The target was the ribosomal silencing factor RsfS from Acidimicrobiia.

Target sequence: MASVRQASPVSSGVHALQPSPTDTGAEVPPLVQAAVDGAAEMSAERIVALDVGDVLAITDWFIIASAPNARRVRRIAELMEAHVKAAGGPGPLRTEGLDEAHWVLLDFGEFVAHIFHEPSREYYDLERLWSDVPRREFG

Starting antibody Fv, with heavy (HC) and light (LC) chains each numbered sequentially: VH: QVQLQESGPGLVKPSQTLSLTCSFSGFSLSTSFVGVGWIRQPSGKGLEWLAHIYWYDKKFYNPSLKSRLTISKDTSKNQVSLKITSVTAADTAVYFCAHSNIFLPEKYYWGQGTLVTVSS VL: DIQMTQSTSSLSASVGDRVTITCRASQSIGIRLNWYQQKPGKAVKLLIYYADNLASGVPSRFSGSGSGTDYTLTISSLQQEDFATYFCQQGRSSPYTFGQGTKLEIK

In silico complex, binder last:
């Protein structure tokens, strides 16, 4: 699998002083962009992509997004899956959390989408755990 | 309560294949981003990470040892196995398996380890 | 591979002492540094994850600090049960390497 990564266009030299810069990573792969577009179509909040591949070794990207209620969380998951499929990508290898929709996980292999009910996003605070990786924000 | 127990042959001759089994309870490898890893420690010395396996057979190996390592799982038996081919005296160590959870990093649990000696 | 160095292999201290154990990475690992405690015949125990977060069930006398390449584990008032070997491990890049350990002996 060929990974297409570009150097960040942002030249900030002070990493410890910028605890959530707008865009510090390379452009996202096409399938990641497709998933982001699906989440945005359903008005997902604070869509972020994290370039985790150098740290985790099990996947290359996380997408994190949230919604105010469980219904919207499930719809976002459906739209993300549909957009990835329309872009020629696979369906998720595994989906977790759809019934309660507090934290829905879609494992697409090359990347993993995390869709939270908003209070759960604050509670788990996954972004803090990965604050040292490049990121892209989409709205 | 998460518990892990290693089992192995105790003694293995040089050039043979070392086979280890981790039996566990209190979690399932069918849960996303929960995994089992293998770490070893030569007698009285440092620790060396060997491999991890996650759900759906996602497998990761120490690159310096990758050609000799095979990690596998049996989800129905709650077991993870590690094989090391072509062993030498340098493979003599205590072997540990450990539970990991990428999203709950405070929940890393290790087994007590099993000694494997490579000797003629 | 990222090399992890614990410059002190053995350290003697008395109950009640403040003890500091250091760990250095050969390149930046950010916050991706764990500390473990190992006692003979017992399972290895996670003490500190991501440089300064105390693991569940670990006494508050343990603390961690550092970022980048230099990290410390501190025991603020050494207890008899703290006699053990302490390892650091980086989680930034595979292979996830460990320091060689610091054995803490009680005088």
């Amino acid at each position: 699998m060929a990974s297409v990564r570009q150097a960040s266009p942002v030249s900030s030299g002070v990493h410890a002083l910028q605890p959530s810069p707008t865009d510090t990573g390379a452009e996202v792969p096409p399938l990641v962009q497709a998933a982001v577009d699906g989440a945005a179509e359903m008005s997902a909040e604070r869509i972020v992509a994290l370039d985790v591949g150098d740290v985790l070794a099990i996947t290359d990207w996380f997408i994190i997004a949230s919604a105010p209620n469980a219904r919207r969380v499930r719809r976002i998951a459906e739209l993300m899956e549909a957009h990835v499929k329309a872009a020629g990508g696979p369906g998720p290898l595994r989906t977790e959390g759809l019934d309660e929709a507090h934290w829905v996980l879609l494992d697409f292999g090359e990347f993993v989408a995390h869709i939270f009910h908003e209070p759960s996003r604050e509670y788990y605070d996954l972004e803090r755990l990965w604050s040292d990786v490049p990121r892209r924000e989409f709205g | 309560q998460v518990q892990l127990q290693e089992s192995g042959p105790g003694l293995v001759k040089p050039s043979q294949t070392l086979s280890l089994t981790c039996s566990f309870s209190g979690f399932s490898l069918s849960t996303s981003f929960v995994g089992v890893g293998w770490i070893r420690q030569p007698s009285g010395k440092g620790l060396e990470w060997l491999a991890h396996i996650y759900w759906y057979d996602k497998k990761f190996y120490n690159p310096s040892l990758k050609s000799r390592l095979t990690i596998s799982k049996d989800t129905s038996k709650n077991q993870v196995s590690l094989k090391i081919t072509s062993v030498t005296a340098a493979d003599t160590a205590v072997y540990f398996c450990a539970h990991s959870n990428i999203f709950l990093p405070e929940k890393y649990y290790w087994g007590q380890g099993t000694l494997v000696t490579v000797s003629s | 591979d990222i090399q992890m160095t614990q410059s002190t292999s053995s350290l003697s201290a008395s109950v009640g002492d403040r003890v500091t154990i250091t760990c250095r990475a050969s390149q930046s690992i950010g916050i991706r540094l764990n500390w473990y405690q190992q006692k003979p015949g017992k399972a290895v125990k996670l003490l500190i994850y991501y440089a300064d977060n105390l693991a569940s069930g670990v006494p508050s006398r343990f603390s961690g600090s550092g970022s980048g390449t230099d990290y410390t584990l501190t025991i603020s008032s050494l207890q008899q049960e703290d006699f053990a070997t302490y390892f650091c491990q980086q989680g930034r890049s595979s292979p996830y390497t460990f320091g060689q350990g610091t054995k803490l002996e009680i005088k």

All structures and binding effects described here were computed, and none was measured.

The first design swapped S to D at HC position 30, where the serine's backbone had hydrogen-bonded to target R94. Between the starting antibody and this variant, neither was predicted to be the better binder, so the start remained the current lead. Aspartate kept the same bond, which probably explained the tolerance, since a main-chain contact can survive a change of side chain.

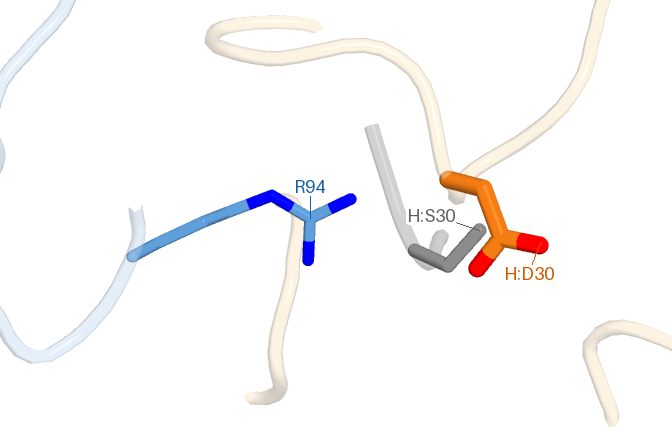
The S to D swap at HC position 30 beside target R94, with the old side chain gray, the new one orange and the target blue. Dashes in these pictures mark polar contacts in a single prediction; only those that persist from model to model count as bonds in the text.

The second design combined S to D at HC position 30 with Y to L at LC position 96. The serine had bonded to target R94, and the tyrosine to the backbone of target V55. Predicted binding went up, and this became the current lead. HC D30 kept its bond, LC L96 made no lasting contact, and the pose shifted. Because the HC swap alone had been neutral, the gain pointed to the LC swap in this setting, though the contacts did not explain it.

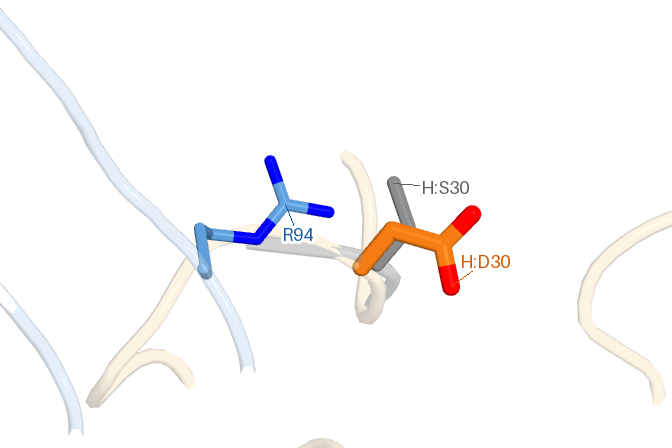
The S to D swap at HC position 30 near target R94, with the old binder laid onto the new pose.

Next came F to G at HC position 33 and W to S at HC position 55. The phenylalanine had rested against target L56, I58, T59, F62 and V112, while the tryptophan had touched I58 and hydrogen-bonded to D107. The calculation suggested better binding, and both swaps were carried forward. HC G33 only grazed target I58 and HC S55 had no steady partner, but in the new pose HC S32 bonded to target D107 and HC I102 reached target I58. Removing bulk may have let the loops settle differently, although neither swap could be credited alone.

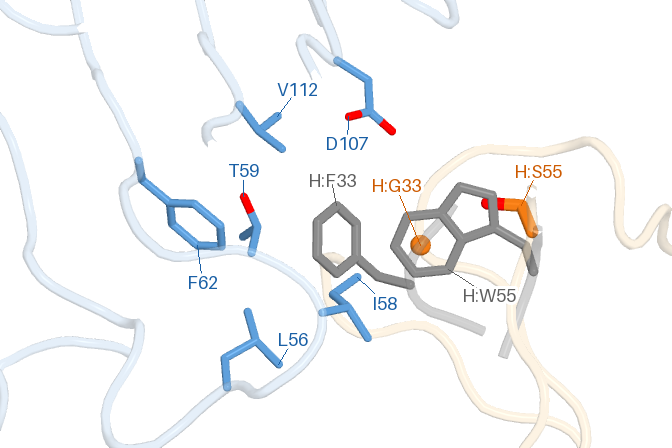
The swaps F to G at HC position 33 and W to S at HC position 55, with target L56, I58, T59, F62, D107 and V112.

Another design paired Y to K at HC position 56 with I to K at LC position 31. The tyrosine had packed against and hydrogen-bonded to target L93 and R94, and the isoleucine had brushed target R128, L129, S131 and D132. For predicted binding, the pair was detrimental, and it was dropped. HC K56 still touched target L93 and formed a salt bridge with D107, while LC K31 made no stable contact. The new charge pair apparently did not repay what was lost.

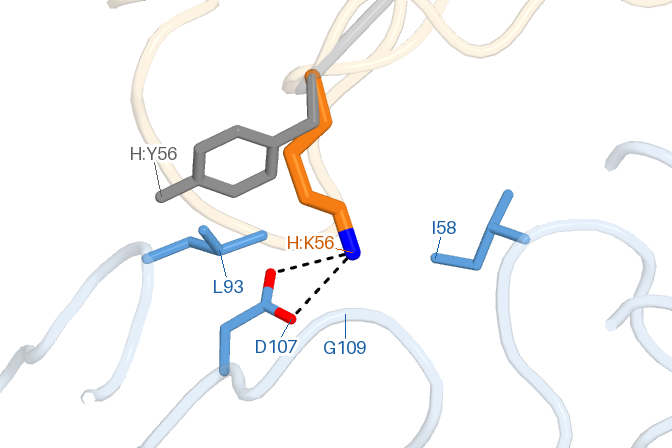
The Y to K swap at HC position 56 among target I58, L93, D107 and G109, with the old binder laid onto the new pose.

A swap of Y to L at HC position 54 replaced a CDR-H2 ring that had lain against target I58. The mutant's modelled binding was diminished, and the current lead stood. Leucine still touched that isoleucine, but the pose moved and HC F60 lost its own contact with it. The tyrosine may therefore have helped position other side chains around target I58.

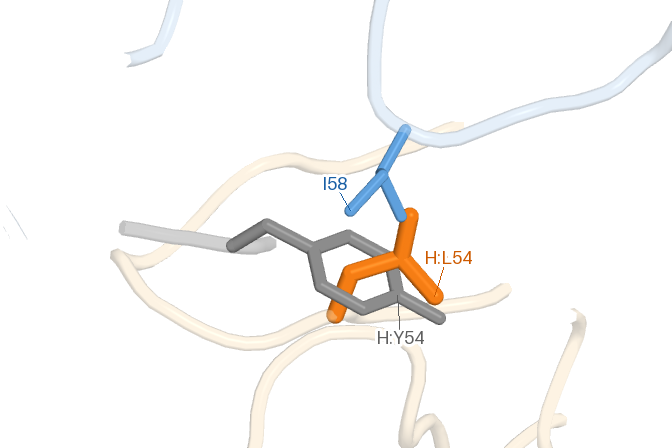
The Y to L swap at HC position 54, with target I58.

In CDR-L1, a design swapped R to I at LC position 32. The arginine had packed against target V55 and W130, hydrogen-bonded to the backbone of L129 and formed a salt bridge with D132. Placed in the current lead, the swap shifted predicted binding very unfavorably, and it was discarded. Of those partners, isoleucine retained only target W130. Arginine likely suited the site because it offered both a long stem for packing and a charged, hydrogen-bonding tip.

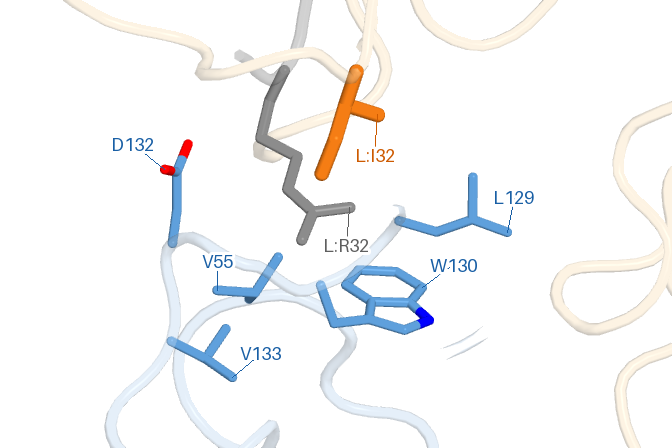
The R to I swap at LC position 32, with target V55, L129, W130, D132 and V133.

The following design swapped K to R at HC position 107, a CDR-H3 residue without a steady target contact. Of the current lead and the variant, neither emerged as the better predicted binder, and lysine stayed. Arginine found no partner either, so exchanging one positive side chain for another presumably mattered little.

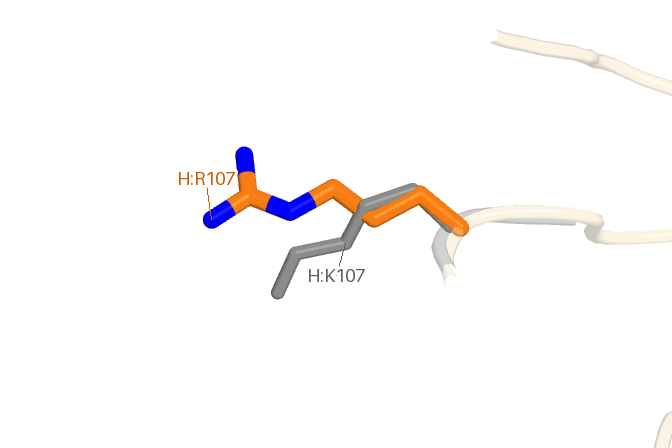
The K to R swap at HC position 107, with the old binder laid onto the new pose and no target residue near enough to draw.

A swap of Y to D at HC position 54 again replaced the ring that lay on target I58. Computed binding went down, and tyrosine was retained. Aspartate still touched target I58, but HC K58 and HC F60 both let go of it as the pose changed. A carboxylate is a poor partner for isoleucine, yet nonpolar leucine had also fallen short, so loss of the ring was the likelier common cause.

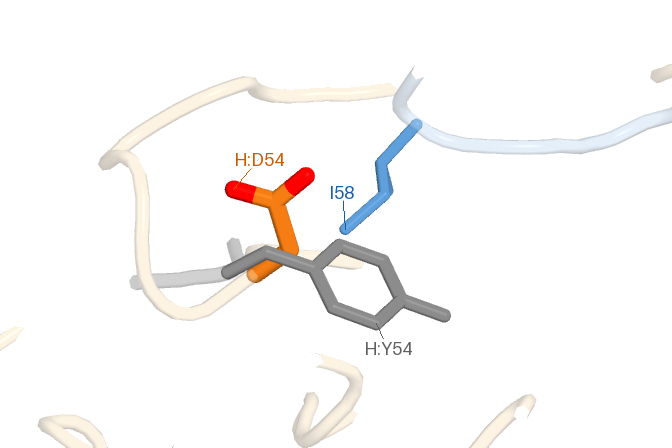
The Y to D swap at HC position 54, with target I58.

In CDR-H3, a design swapped I to V at HC position 102, where isoleucine had sat against target L56 and I58. The prediction suggested better binding, and the variant became the current lead. Valine kept both contacts in a shifted pose. One carbon fewer may have eased the fit against this nonpolar patch, but the contacts themselves showed no cause.

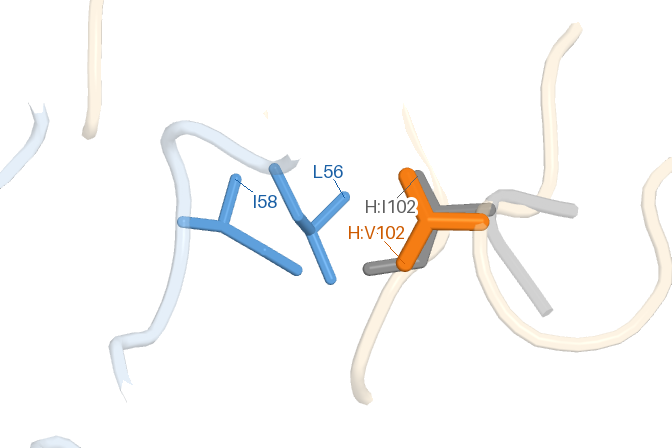
The I to V swap at HC position 102, with target L56 and I58.

The next design joined F to W at HC position 60 with I to K at LC position 31. The phenylalanine had covered target A57 and I58, and the isoleucine had lightly touched target R128, L129 and D132. For modelled binding, the combination was detrimental, and it was set aside. HC W60 kept target A57 but traded I58 for P9, while LC K31 skimmed target G13 and H15. These contacts near the target's N-terminus were apparently poor substitutes, though the two swaps could not be separated.

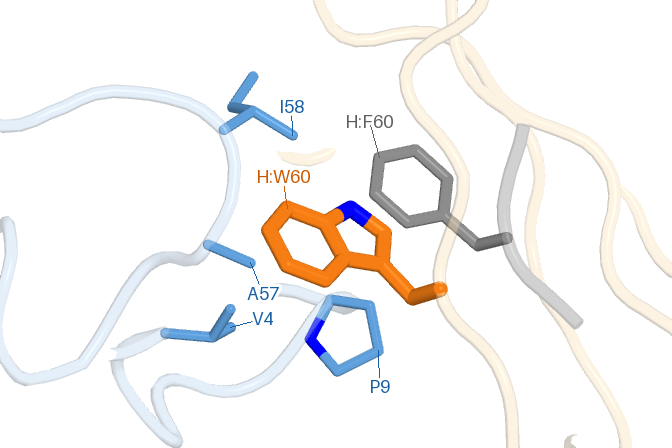
The F to W swap at HC position 60, with target V4, P9, A57 and I58.

Then came G to Q at HC position 33 and Y to L at LC position 49. The glycine had just reached target I58, and the framework tyrosine had leaned on target L129. The mutant's predicted binding was greatly diminished, and neither swap was kept. HC Q33 pressed against target I58, LC L49 lost touch with the target, and the pose moved. Renewed bulk in CDR-H1, lost packing on target L129, or both could have been responsible.

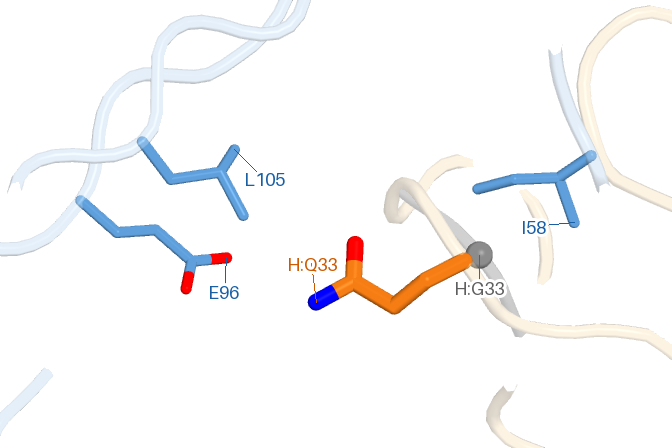
The G to Q swap at HC position 33 near target I58, E96 and L105, with the old binder laid onto the new pose.

A CDR-H1 design swapped D to M at HC position 30 and S to P at HC position 32. The aspartate's backbone had bonded to target R94. The serine had touched target R94 and D107, hydrogen-bonding to D107 and, through its backbone, to E96. In the current lead, these swaps moved computed binding sharply downward, and they were rejected. HC M30 kept its bond and added packing on target R94, while HC P32 touched target R94 and L105 without hydrogen bonds. Proline has neither a hydroxyl nor a backbone NH, making it a plausible culprit, though it was not tested alone.

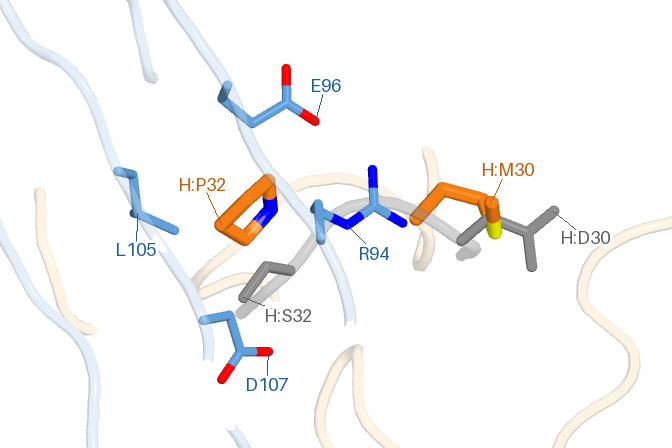
The swaps D to M at HC position 30 and S to P at HC position 32, with target R94, E96, L105 and D107.

In CDR-H2, Y to L at HC position 56 accompanied K to L at HC position 58. The tyrosine had lain on target L93, and the lysine had packed against target I58 and bonded to its backbone. Of the current lead and this variant, the better predicted binder was the current lead. Both leucines preserved the packing, but the hydrogen bond disappeared. Nonpolar contact alone seemed insufficient to replace the lysine's amine, the tyrosine's ring, or both.

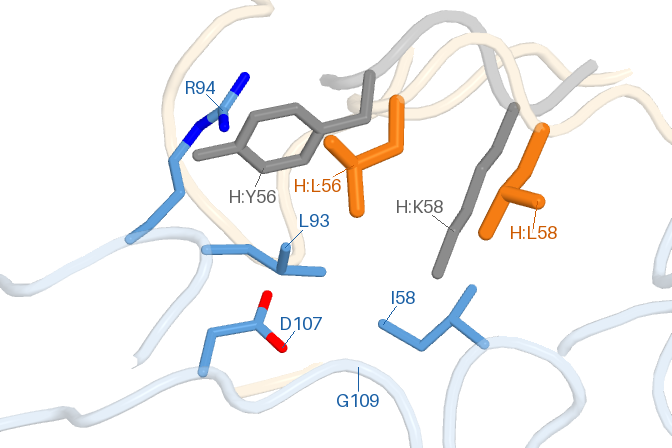
The swaps Y to L at HC position 56 and K to L at HC position 58, with target I58, L93, R94, D107 and G109.

Another design swapped F to Y at HC position 60 and R to M at LC position 92. The phenylalanine had touched target A57 and I58. The arginine had bonded to the backbone of target D54 and rested on V55, close to the like charge of target R5. Expected binding went down, leaving the current lead in place. HC Y60 kept only target I58, and LC M92 merely brushed target D54, V55 and L56. Any relief from charge repulsion was probably outweighed by the lost contacts.

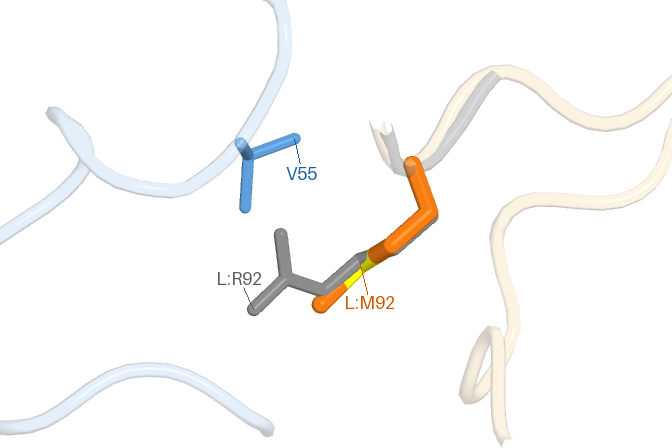
The R to M swap at LC position 92 beside target V55, with the old binder laid onto the new pose.

The swap of Y to L at HC position 56 was also paired with Y to R at LC position 50. These tyrosines had lain against target L93 and L129, respectively. Modelling suggested poorer binding, and both tyrosines stayed. HC L56 still touched target L93, while LC R50 bonded to the backbone of target L129 and LC R32 lost its bond there. The new arginine may simply have taken over an existing bond at the cost of aromatic packing, although the HC swap could also have contributed.

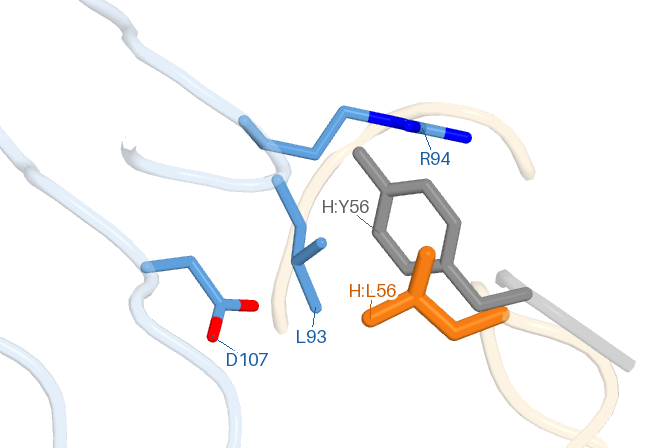
The Y to L swap at HC position 56, with target L93, R94 and D107.

A further design swapped R to N at LC position 32 and N to W at LC position 53. The arginine had engaged target V55, L129, W130 and D132, and the asparagine had hydrogen-bonded to target R128. For predicted binding, the pair was strongly detrimental, and it was not kept. LC N32 only grazed target L129, while LC W53 lay against target R5 and R128. LC R92 picked up a salt bridge with target D132. Given the earlier isoleucine result, losing LC R32 was the likely main cost.

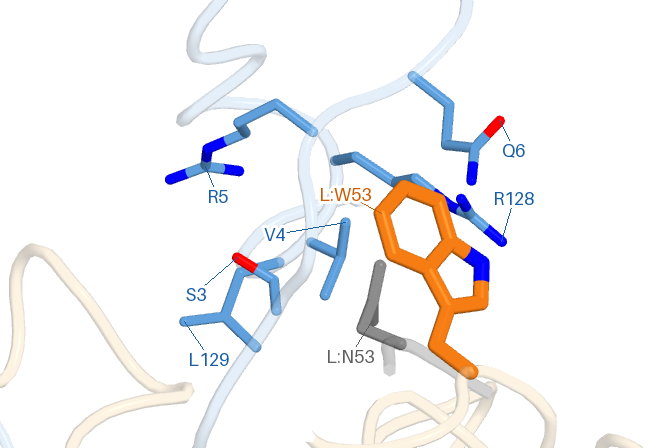
The N to W swap at LC position 53, with target S3, V4, R5, Q6, R128 and L129.

In CDR-L3, a design swapped G to L at LC position 91 and L to Y at LC position 96. The glycine had scarcely reached target V55, and the leucine had held no steady contact. The mutant's predicted binding was enhanced, making it the current lead. The pose shifted, yet LC L91 only brushed target V55 and LC Y96 only brushed target A57, leaving the gain unexplained. Since removing this tyrosine had earlier accompanied an improvement, either its effect depended on its surroundings or LC L91 outweighed it.

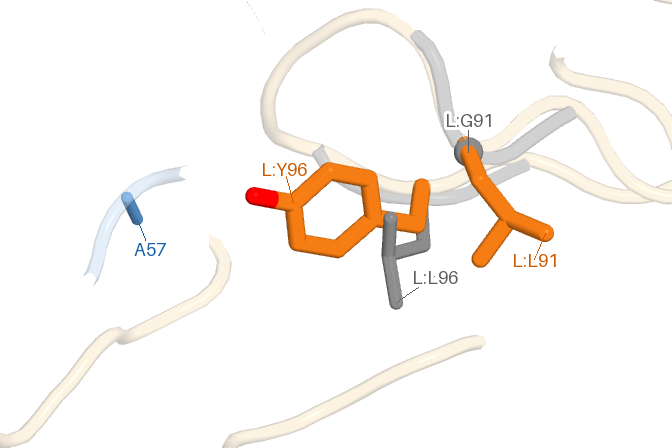
The swaps G to L at LC position 91 and L to Y at LC position 96, with target A57.

That design ranked best in the series and was predicted to bind far better than the start. It carried HC D30, G33, S55 and V102 together with LC L91, while LC position 96 was once more tyrosine.

Final sequence: VH: QVQLQESGPGLVKPSQTLSLTCSFSGFSLDTSGVGVGWIRQPSGKGLEWLAHIYSYDKKFYNPSLKSRLTISKDTSKNQVSLKITSVTAADTAVYFCAHSNVFLPEKYYWGQGTLVTVSS VL: DIQMTQSTSSLSASVGDRVTITCRASQSIGIRLNWYQQKPGKAVKLLIYYADNLASGVPSRFSGSGSGTDYTLTISSLQQEDFATYFCQQLRSSPYTFGQGTKLEIK

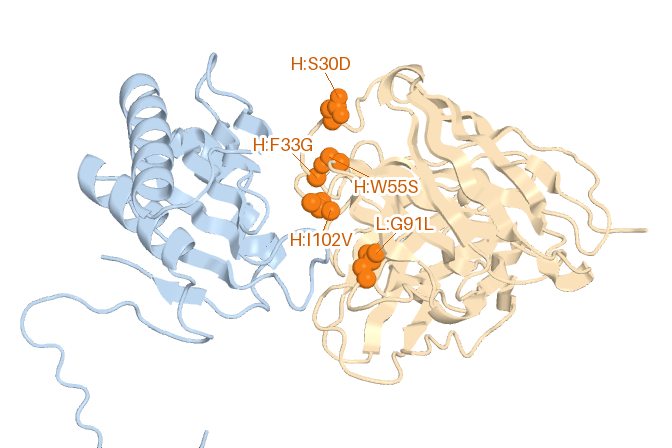
The whole final complex, with the target pale blue, the binder pale orange and side chains that differ from the start as orange spheres.

Overall, the predictions favored a binder that surrounded target L56, A57 and I58 with aromatic rings at HC positions 54 and 60, a compact valine at HC position 102 and a hydrogen-bonding lysine at HC position 58. Around target L129, W130 and D132, they most clearly favored arginine at LC position 32, supported by tyrosines at LC positions 49 and 50. Paired swaps gave less direct support to a small hydrogen-bond donor at HC position 32, small residues at HC positions 33 and 55, tyrosine at HC position 56, and leucine and arginine at LC positions 91 and 92. HC F103 lay against target F62, W103, L105, V112 and H114 but was never varied.

The changes to avoid, on these predictions, were replacing LC R32 with a shorter, uncharged residue and removing the ring at HC position 54. Proline at HC position 32, renewed bulk at HC position 33 and loss of the tyrosines on target L129 were also suspect, though each was seen only alongside another swap.